Designing a minibinder for ribosomal protein bS6

The target is small ribosomal subunit protein bS6 from Thermotogae.

Target sequence: MKIYETLFIVDPTLDEEARNKLVDRVKNQIEEKMGGQIRKVDRWGVRQLAFRIGKFFEGDYTIILFDSDPSKVKTLEDMYRVIPEIFRHLTVRREDIEKHPVVEKVEEAGQEQPVENPEVQPEEPIPAEVPVVEEKAGDNS

Starting binder sequence: SRKRRDAAARALLILRRARYEHGESDSLVEPVIIFLAIFLAEDESTVDDVDEDEFDEEDEEIIREMMREAGFSEEQVDELIRRLRQYKELLAQ

This is the structural model for those sequences.
Amino acid sequence: MKIYETLFIVDPTLDEEARNKLVDRVKNQIEEKMGGQIRKVDRWGVRQLAFRIGKFFEGDYTIILFDSDPSKVKTLEDMYRVIPEIFRHLTVRREDIEKHPVVEKVEEAGQEQPVENPEVQPEEPIPAEVPVVEEKAGDNS
Amino acid sequence: SRKRRDAAARALLILRRARYEHGESDSLVEPVIIFLAIFLAEDESTVDDVDEDEFDEEDEEIIREMMREAGFSEEQVDELIRRLRQYKELLAQ
């Protein structure tokens, strides 16, 4: 088992549900078909490219850190090639983590993965516009 | 070229390690990570033979050239190189 990091870029013109399903297909390939183990999923979301790459100026980016048998990594690459909505991908071996297990951020324990990216959830509309209900809230049971 | 490929792979690993450990959300580093990954993806599907600790001043100059060709401003290039130096020192401890 070696440690890999795969970056893949999904067509940003798909709706969000379709993009999420593609991320799930990649995760399923790693876990179910390759027998690998996912260490971290880093969804960047839609980002603008700072430079032109082919015709694309934006992409939905995801990076996944995982363990896998090296002989199975080709099957991940083969899957990418049959999904045209994933228009770029690169897998990098993380030998640094294999040789010097970094203390992984503890905040990955537990499930608080607050997306501490800039994209906070939208604030709700302001508070309860309550000018209220003034009178009685009677009920009439 | 191979020198460009090695410089790009080393820089990418430095930036990926630093983002993984620091969680930075940054309008400069993210586009650079994406650029380097796409540059490498033109010729490779998997990079598994590069040690980012070998990133040196020759690699810095190569990265400057690649960034300028990709349209980054001189200020962005200077800032990226400064960050690569900082991160490499941090990650080498």

All structures and outcomes here are computed predictions, and none has been confirmed by experiment.

1. The starting binder is the first template, the design to be mutated and compared against. With its Tyr20 to Lys, the modelled interaction gets much weaker. Tyr20, in helix 1, rests against target Lys40 and Leu65, whereas the variant cannot be placed reliably. Losing the ring and bringing a positive charge near target Lys40 may both hurt.

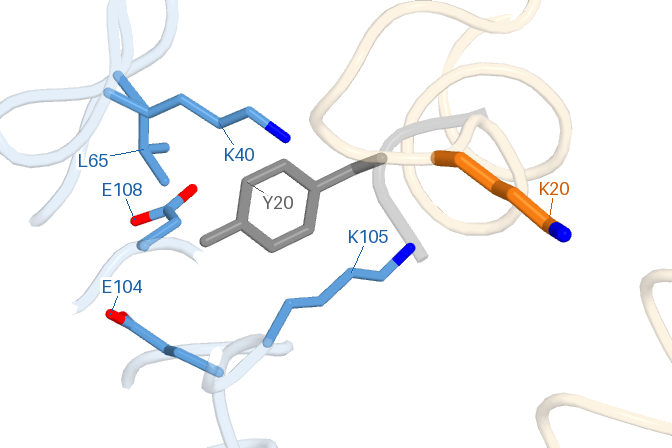
Tyr20 to Lys, laid onto the template's pose near target Lys40 and Leu65, with the old side chain gray, the new one orange and target residues blue. In every panel, a dashed line is a polar contact in that particular model; the text counts only contacts that most of the models share.

2. Glu30 to Asp and Thr46 to Phe together leave the modelled interaction about the same. In helix 2, the shorter acid still touches target Trp44 and forms a salt bridge with target Arg47. Loop position 46 exchanges a hydrogen bond to target Glu77 for contact with target Tyr4, Val73 and Thr91, possibly an even trade. Neither mutation is kept.

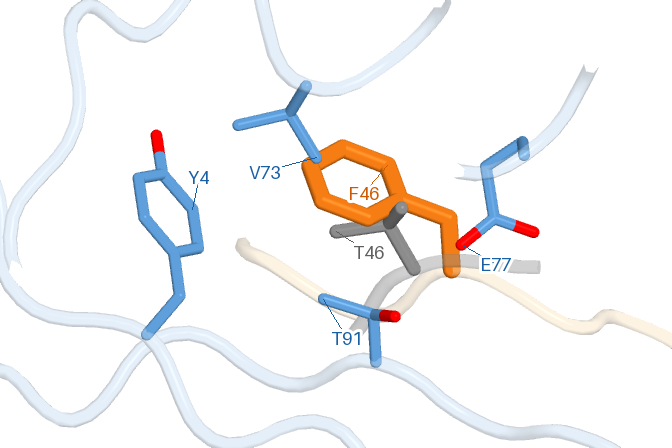
Thr46 to Phe, with target Tyr4, Val73, Glu77 and Thr91.

3. When Ser25 to Glu accompanies Glu30 to Asp, the modelled interaction gets stronger. Loop residue Ser25 has no steady partner, but Glu25 joins Asp30 in pairing with target Arg47. The binder shifts, and its Arg19 loses a salt bridge to target Asp42. The added charge pairing plausibly helps, though the mutations are not tested separately. This variant becomes the template.

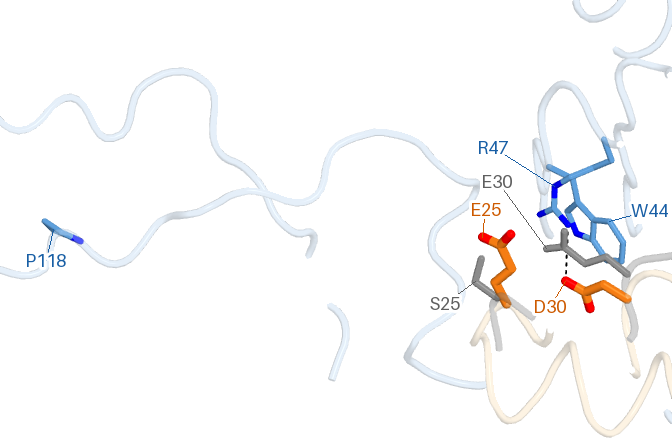
Ser25 to Glu and Glu30 to Asp, with target Trp44 and Arg47.

4. Asp30 to Asn makes the modelled interaction much weaker. Asp30 lies against target Trp44 and pairs with target Arg47, while the variant has no dependable binding position. Asparagine is nearly the same size but neutral, which suggests that the charge matters.

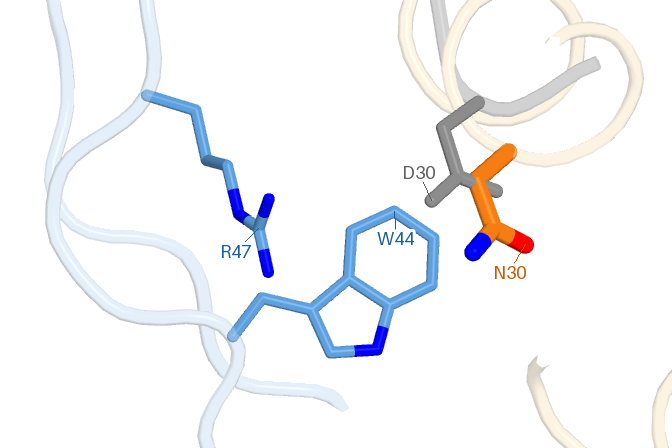
Asp30 to Asn, with target Trp44 and Arg47.

5. Combining Leu12 to Pro with Glu42 to Gln gives a much weaker modelled interaction. In the template, Leu12 only grazes target Leu90 and Val92, and Glu42 in helix 2 pairs with target Arg88. The variant's placement is uncertain. Proline could disrupt helix 1 and glutamine cannot form a salt bridge, so either may be responsible.

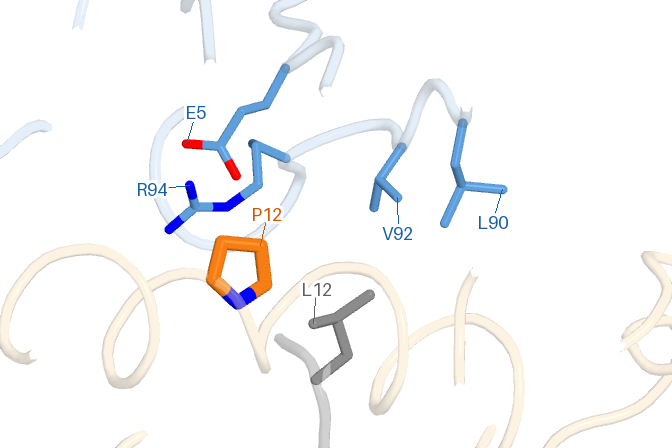
Leu12 to Pro, laid onto the template's pose near target Leu90 and Val92.

6. With Asp30 to Asn and Ile38 to Thr, the modelled interaction gets weaker. Asn30 stays against target Trp44 but lacks the salt bridge to target Arg47. In helix 2, Thr38 touches target Phe51 in place of Ile9 and still meets target Ile53. The setback is milder than with Asn30 alone, so threonine may partly compensate.

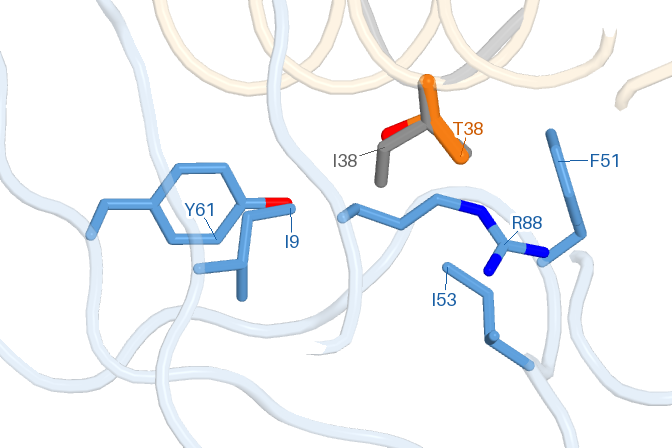
Ile38 to Thr, with the template laid onto the new pose near target Ile9, Phe51 and Ile53.

7. Changing Asp48 to Ser leaves the modelled interaction far weaker. This loop aspartate sits against target Arg93, and without it the prediction settles on no clear arrangement. An acid may suit that positive neighbour or help shape the loop, but the contact alone does not explain so large an effect.

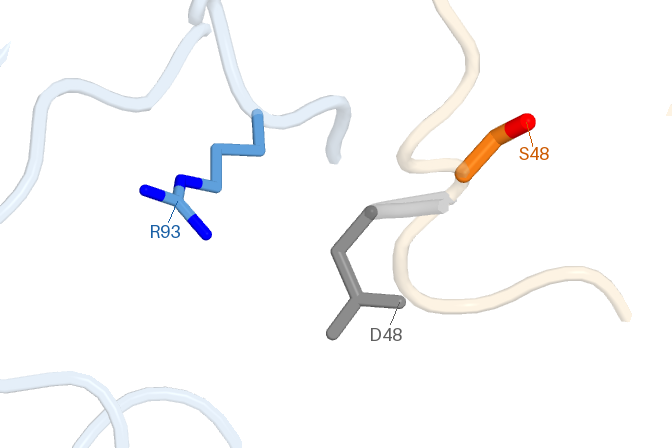
Asp48 to Ser, laid onto the template's pose beside target Arg93.

8. With Ile14 to Leu, the modelled interaction gets stronger. Neither side chain makes steady contact with the target. Nearby in helix 1, however, binder Arg17 gains hydrogen bonds to the backbone of target Asp96 and His100 and leans against the latter. Leucine generally suits helices better than isoleucine, so the benefit may be indirect. Leu14 joins the template.

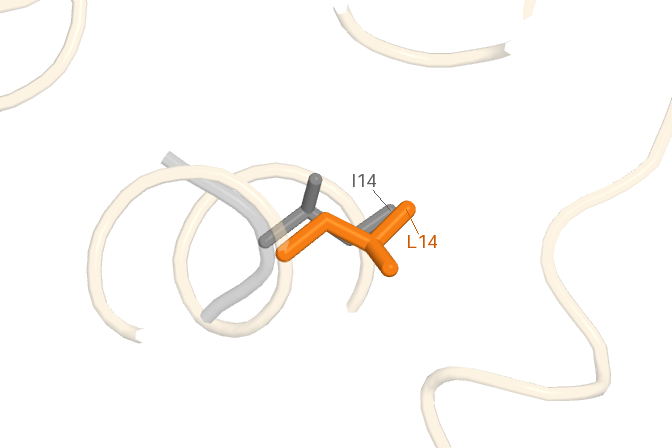
Ile14 to Leu, with no target residue close enough to draw.

9. Asp30 to Phe plus Leu40 to Met makes the modelled interaction much weaker. Phe30 reaches target Leu7 and Ile63 as well as Trp44, but position 40 in helix 2 loses its contact with target Leu90. The binder shifts, and its Arg17 gives up the backbone hydrogen bonds. Extra hydrophobic contact apparently fails to offset these losses, and neither mutation can be singled out.

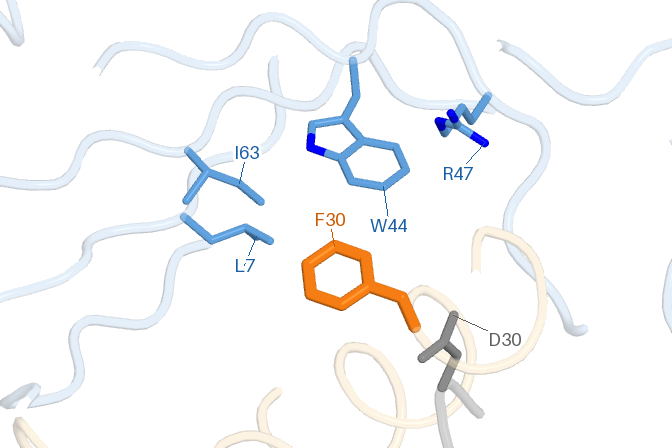
Asp30 to Phe, with target Leu7, Trp44, Arg47 and Ile63.

10. The variant with Asp30 to Glu and Ser45 to Val has a much weaker modelled interaction. Glu30 touches target Trp44 and pairs with target Arg47. Loop residue Val45, like serine, contacts target Glu77 and bonds backbone to backbone with target Thr91. These local contacts explain little, though binder Arg17 again loses its hydrogen bonds to the target backbone.

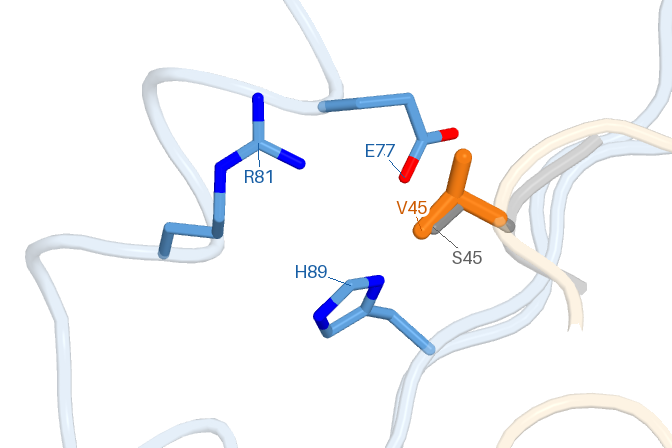
Ser45 to Val, with target Glu77, Arg81 and His89.

11. On mutating Val47 to Met, the modelled interaction gets much weaker. This loop position keeps its backbone hydrogen bonds to target Thr91 and Arg93 and adds contact with target Leu90 and Val92. Meanwhile, binder Leu13 moves from target Val92 to Arg94. The longer side chain may crowd helix 1 out of its preferred position.

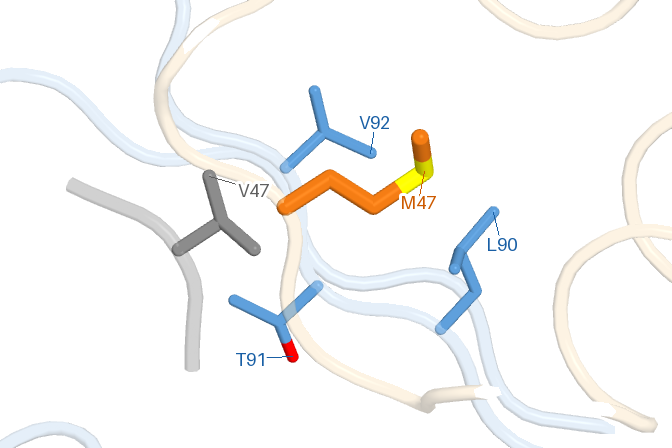
Val47 to Met, with target Leu90, Thr91 and Val92.

12. Ile38 to Gln makes the modelled interaction stronger. Isoleucine touches target Ile9, Phe51 and Ile53. Glutamine lies along target Leu49, Ala50 and Phe51 and hydrogen bonds to the backbone of the last two, probably satisfying polar groups in an otherwise hydrophobic loop. As the binder shifts, its Glu42 pairs with target Arg88 and its Asp51 with target Lys99. Gln38 is carried forward.

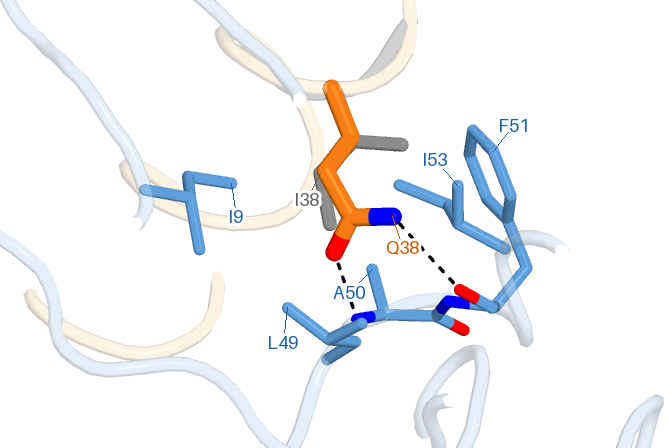
Ile38 to Gln, with the template laid onto the new pose near target Leu49, Ala50 and Phe51.

13. With Tyr20 to Glu and Glu24 to Lys, the modelled interaction gets stronger. Position 20 gives up contacts that include target Lys40, Leu65 and Ile97 for a salt bridge with target Arg94, despite the like charge of target Glu5 nearby. Loop position 24 has no steady partner before or after. The bridge is a plausible cause, but the charge reversal could contribute. Both mutations enter the template.

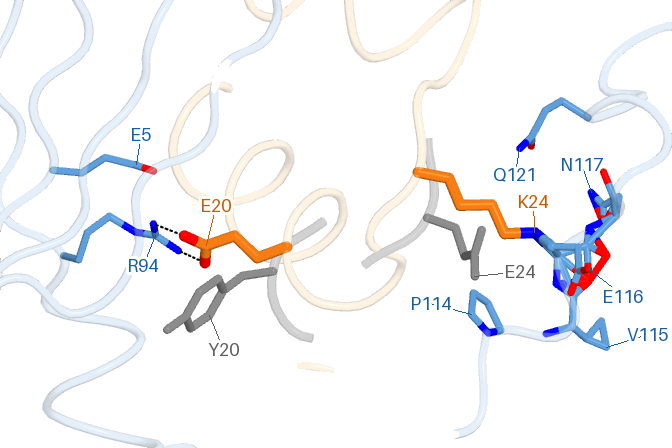
Tyr20 to Glu and Glu24 to Lys, with target residues including Glu5 and Arg94.

14. Glu75 to Ala leaves the modelled interaction essentially unchanged. This helix 4 position makes no steady target contact with either side chain, so there is probably little to gain or lose. The template keeps Glu75.

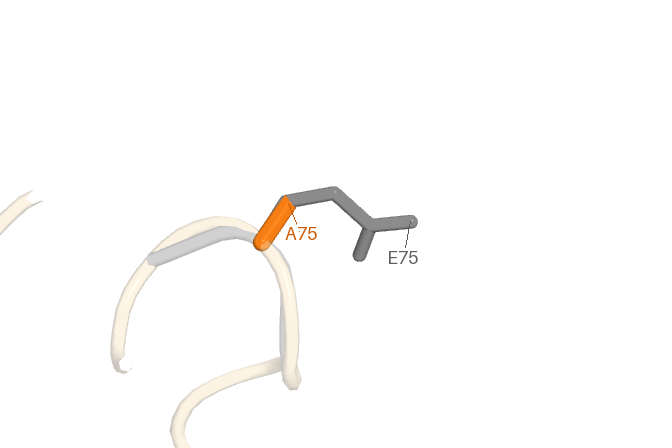
Glu75 to Ala, with the template laid onto the new pose and no target residue close enough to draw.

15. Pairing Asp30 to Tyr with Ser45 to Leu makes the modelled interaction far weaker. Tyr30 touches target Trp44 and Arg47 but forms no salt bridge, while Leu45 preserves the contacts with target Glu77 and Thr91. The missing charge is a likely cause, although bulk at position 45 may also cost something.

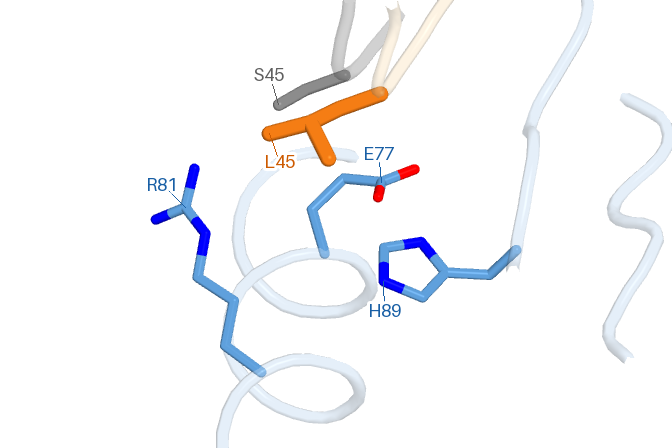
Ser45 to Leu, with target Glu77, Arg81 and His89.

16. With binder Thr46 to Phe and Leu90 to Lys, the modelled interaction holds about steady. Phe46 again swaps the hydrogen bond to target Glu77 for packing against target Tyr4, Val73 and Thr91. Binder position 90, in helix 4, has no steady partner either way. Position 46 seems to accept either chemistry, and the template stays as it is.

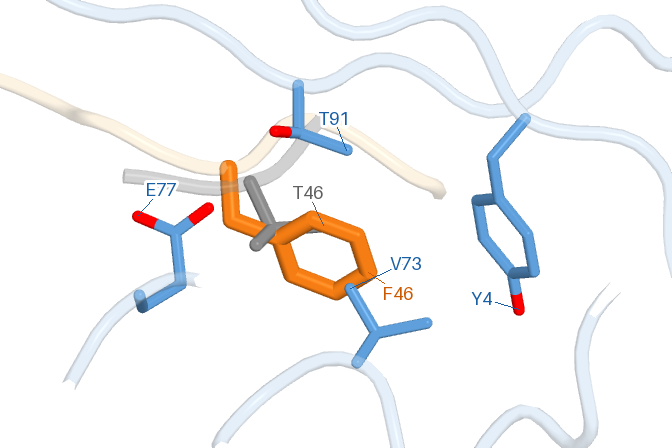
Thr46 to Phe, with target Tyr4, Val73, Glu77 and Thr91.

17. Arg16 to Leu makes little difference to the modelled interaction. In helix 1, arginine pairs with target Glu5 and touches target Ile63, but also lies near the positive target Arg94. Leucine only brushes the surface. Relief of that repulsion and a regained bridge from binder Arg19 to target Asp42 may balance the loss. Arg16 stays.

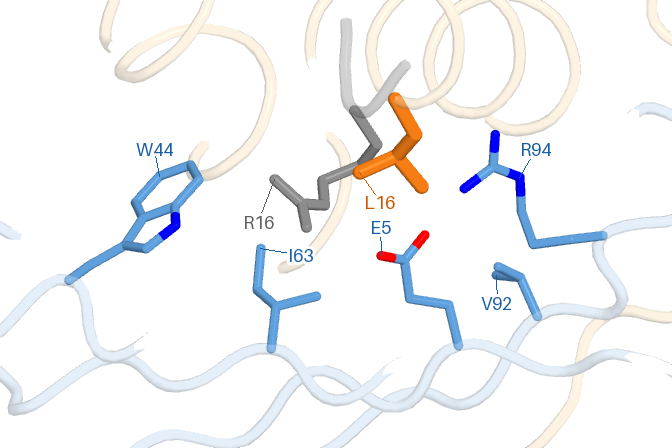
Arg16 to Leu, with target residues including Glu5, Ile63 and Arg94.

18. After Asp53 to Glu and Ala70 to Gln, the modelled interaction is about as strong as before. Loop position 53 loses its salt bridge to target Lys99 and just reaches target His100, while Gln70 in helix 3 newly skims target Ala50 and Phe51. Neighbouring binder acids may cover for the lost bridge. Neither mutation is adopted.

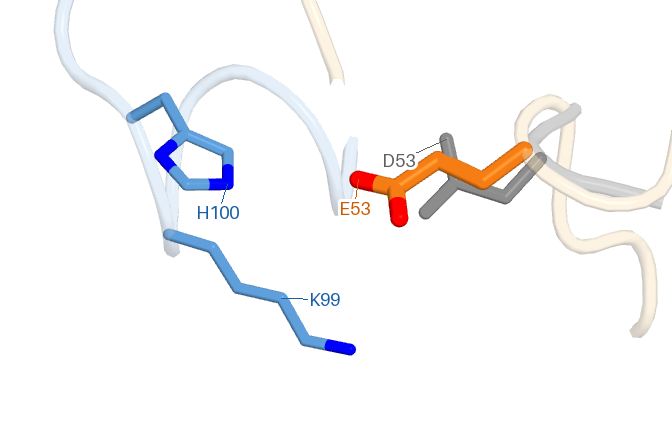
Asp53 to Glu, with target Lys99 and His100.

19. With Asp30 to Leu, the modelled interaction gets much weaker. Leucine touches target Trp44 and Arg47 without the salt bridge, and binder Arg16 loses contact with target Ile63. As with asparagine, the inference is that this site needs a negative charge.

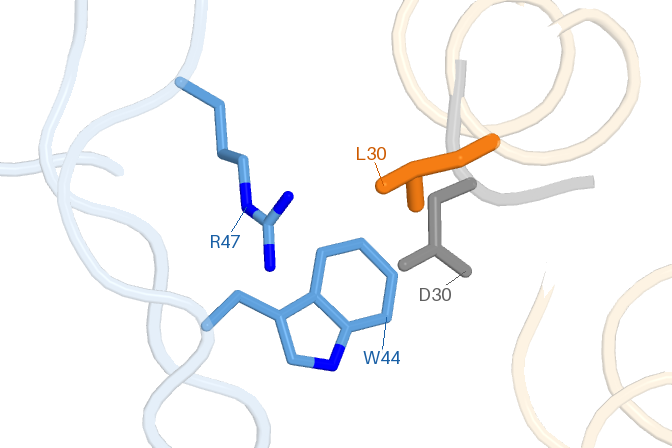
Asp30 to Leu, with target Trp44 and Arg47.

The best design is variant 13, which carries Ile14 to Leu, Tyr20 to Glu, Glu24 to Lys, Ser25 to Glu, Glu30 to Asp and Ile38 to Gln. Its modelled interaction is much stronger than the starting binder's, and its interface is predicted with confidence.

Final binder sequence: SRKRRDAAARALLLLRRAREEHGKEDSLVDPVIIFLAQFLAEDESTVDDVDEDEFDEEDEEIIREMMREAGFSEEQVDELIRRLRQYKELLAQ

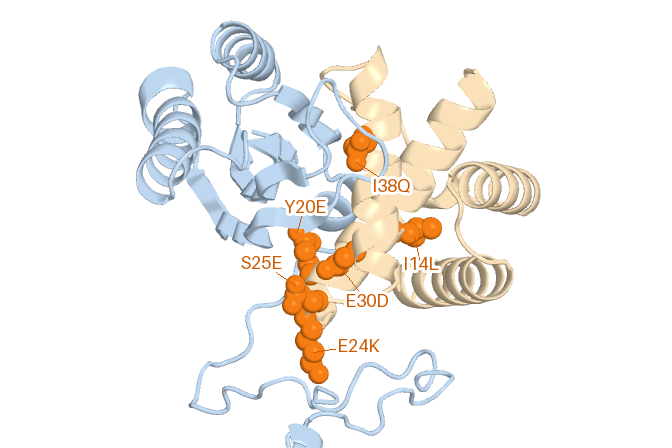
The final complex, with the target pale blue, the binder pale orange and side chains that differ from the start as orange spheres.

The predictions favor a binder that meets this target's basic residues with acids: Glu25 and Asp30 at target Arg47, Glu20 at target Arg94, Glu42 at target Arg88, and loop positions 51 to 53 at target Lys99. The evidence is clearest at position 30, where every uncharged replacement appears in a variant predicted to be weaker. They also favor glutamine at 38 to bond with the target's loop backbone, aspartate at 48 beside target Arg93, and leucine at 14, which may help position binder Arg17.

Hydrophobic side chains supply the modelled packing, with binder Ile33 and Ile34 on target Trp44, binder Phe35 on target Phe51, and binder Leu13 and Leu40 on target Val92 and Leu90. Binder Ser45 and Val47 bond through their backbones to a target strand, where compact side chains appear preferable. The predictions argue against removing the acid at 30 or 48, placing lysine at 20, or lengthening 47 to methionine. Proline at 12, methionine at 40, glutamine at 42 and larger hydrophobic residues at 45 also look unfavorable, though each is seen only alongside another mutation.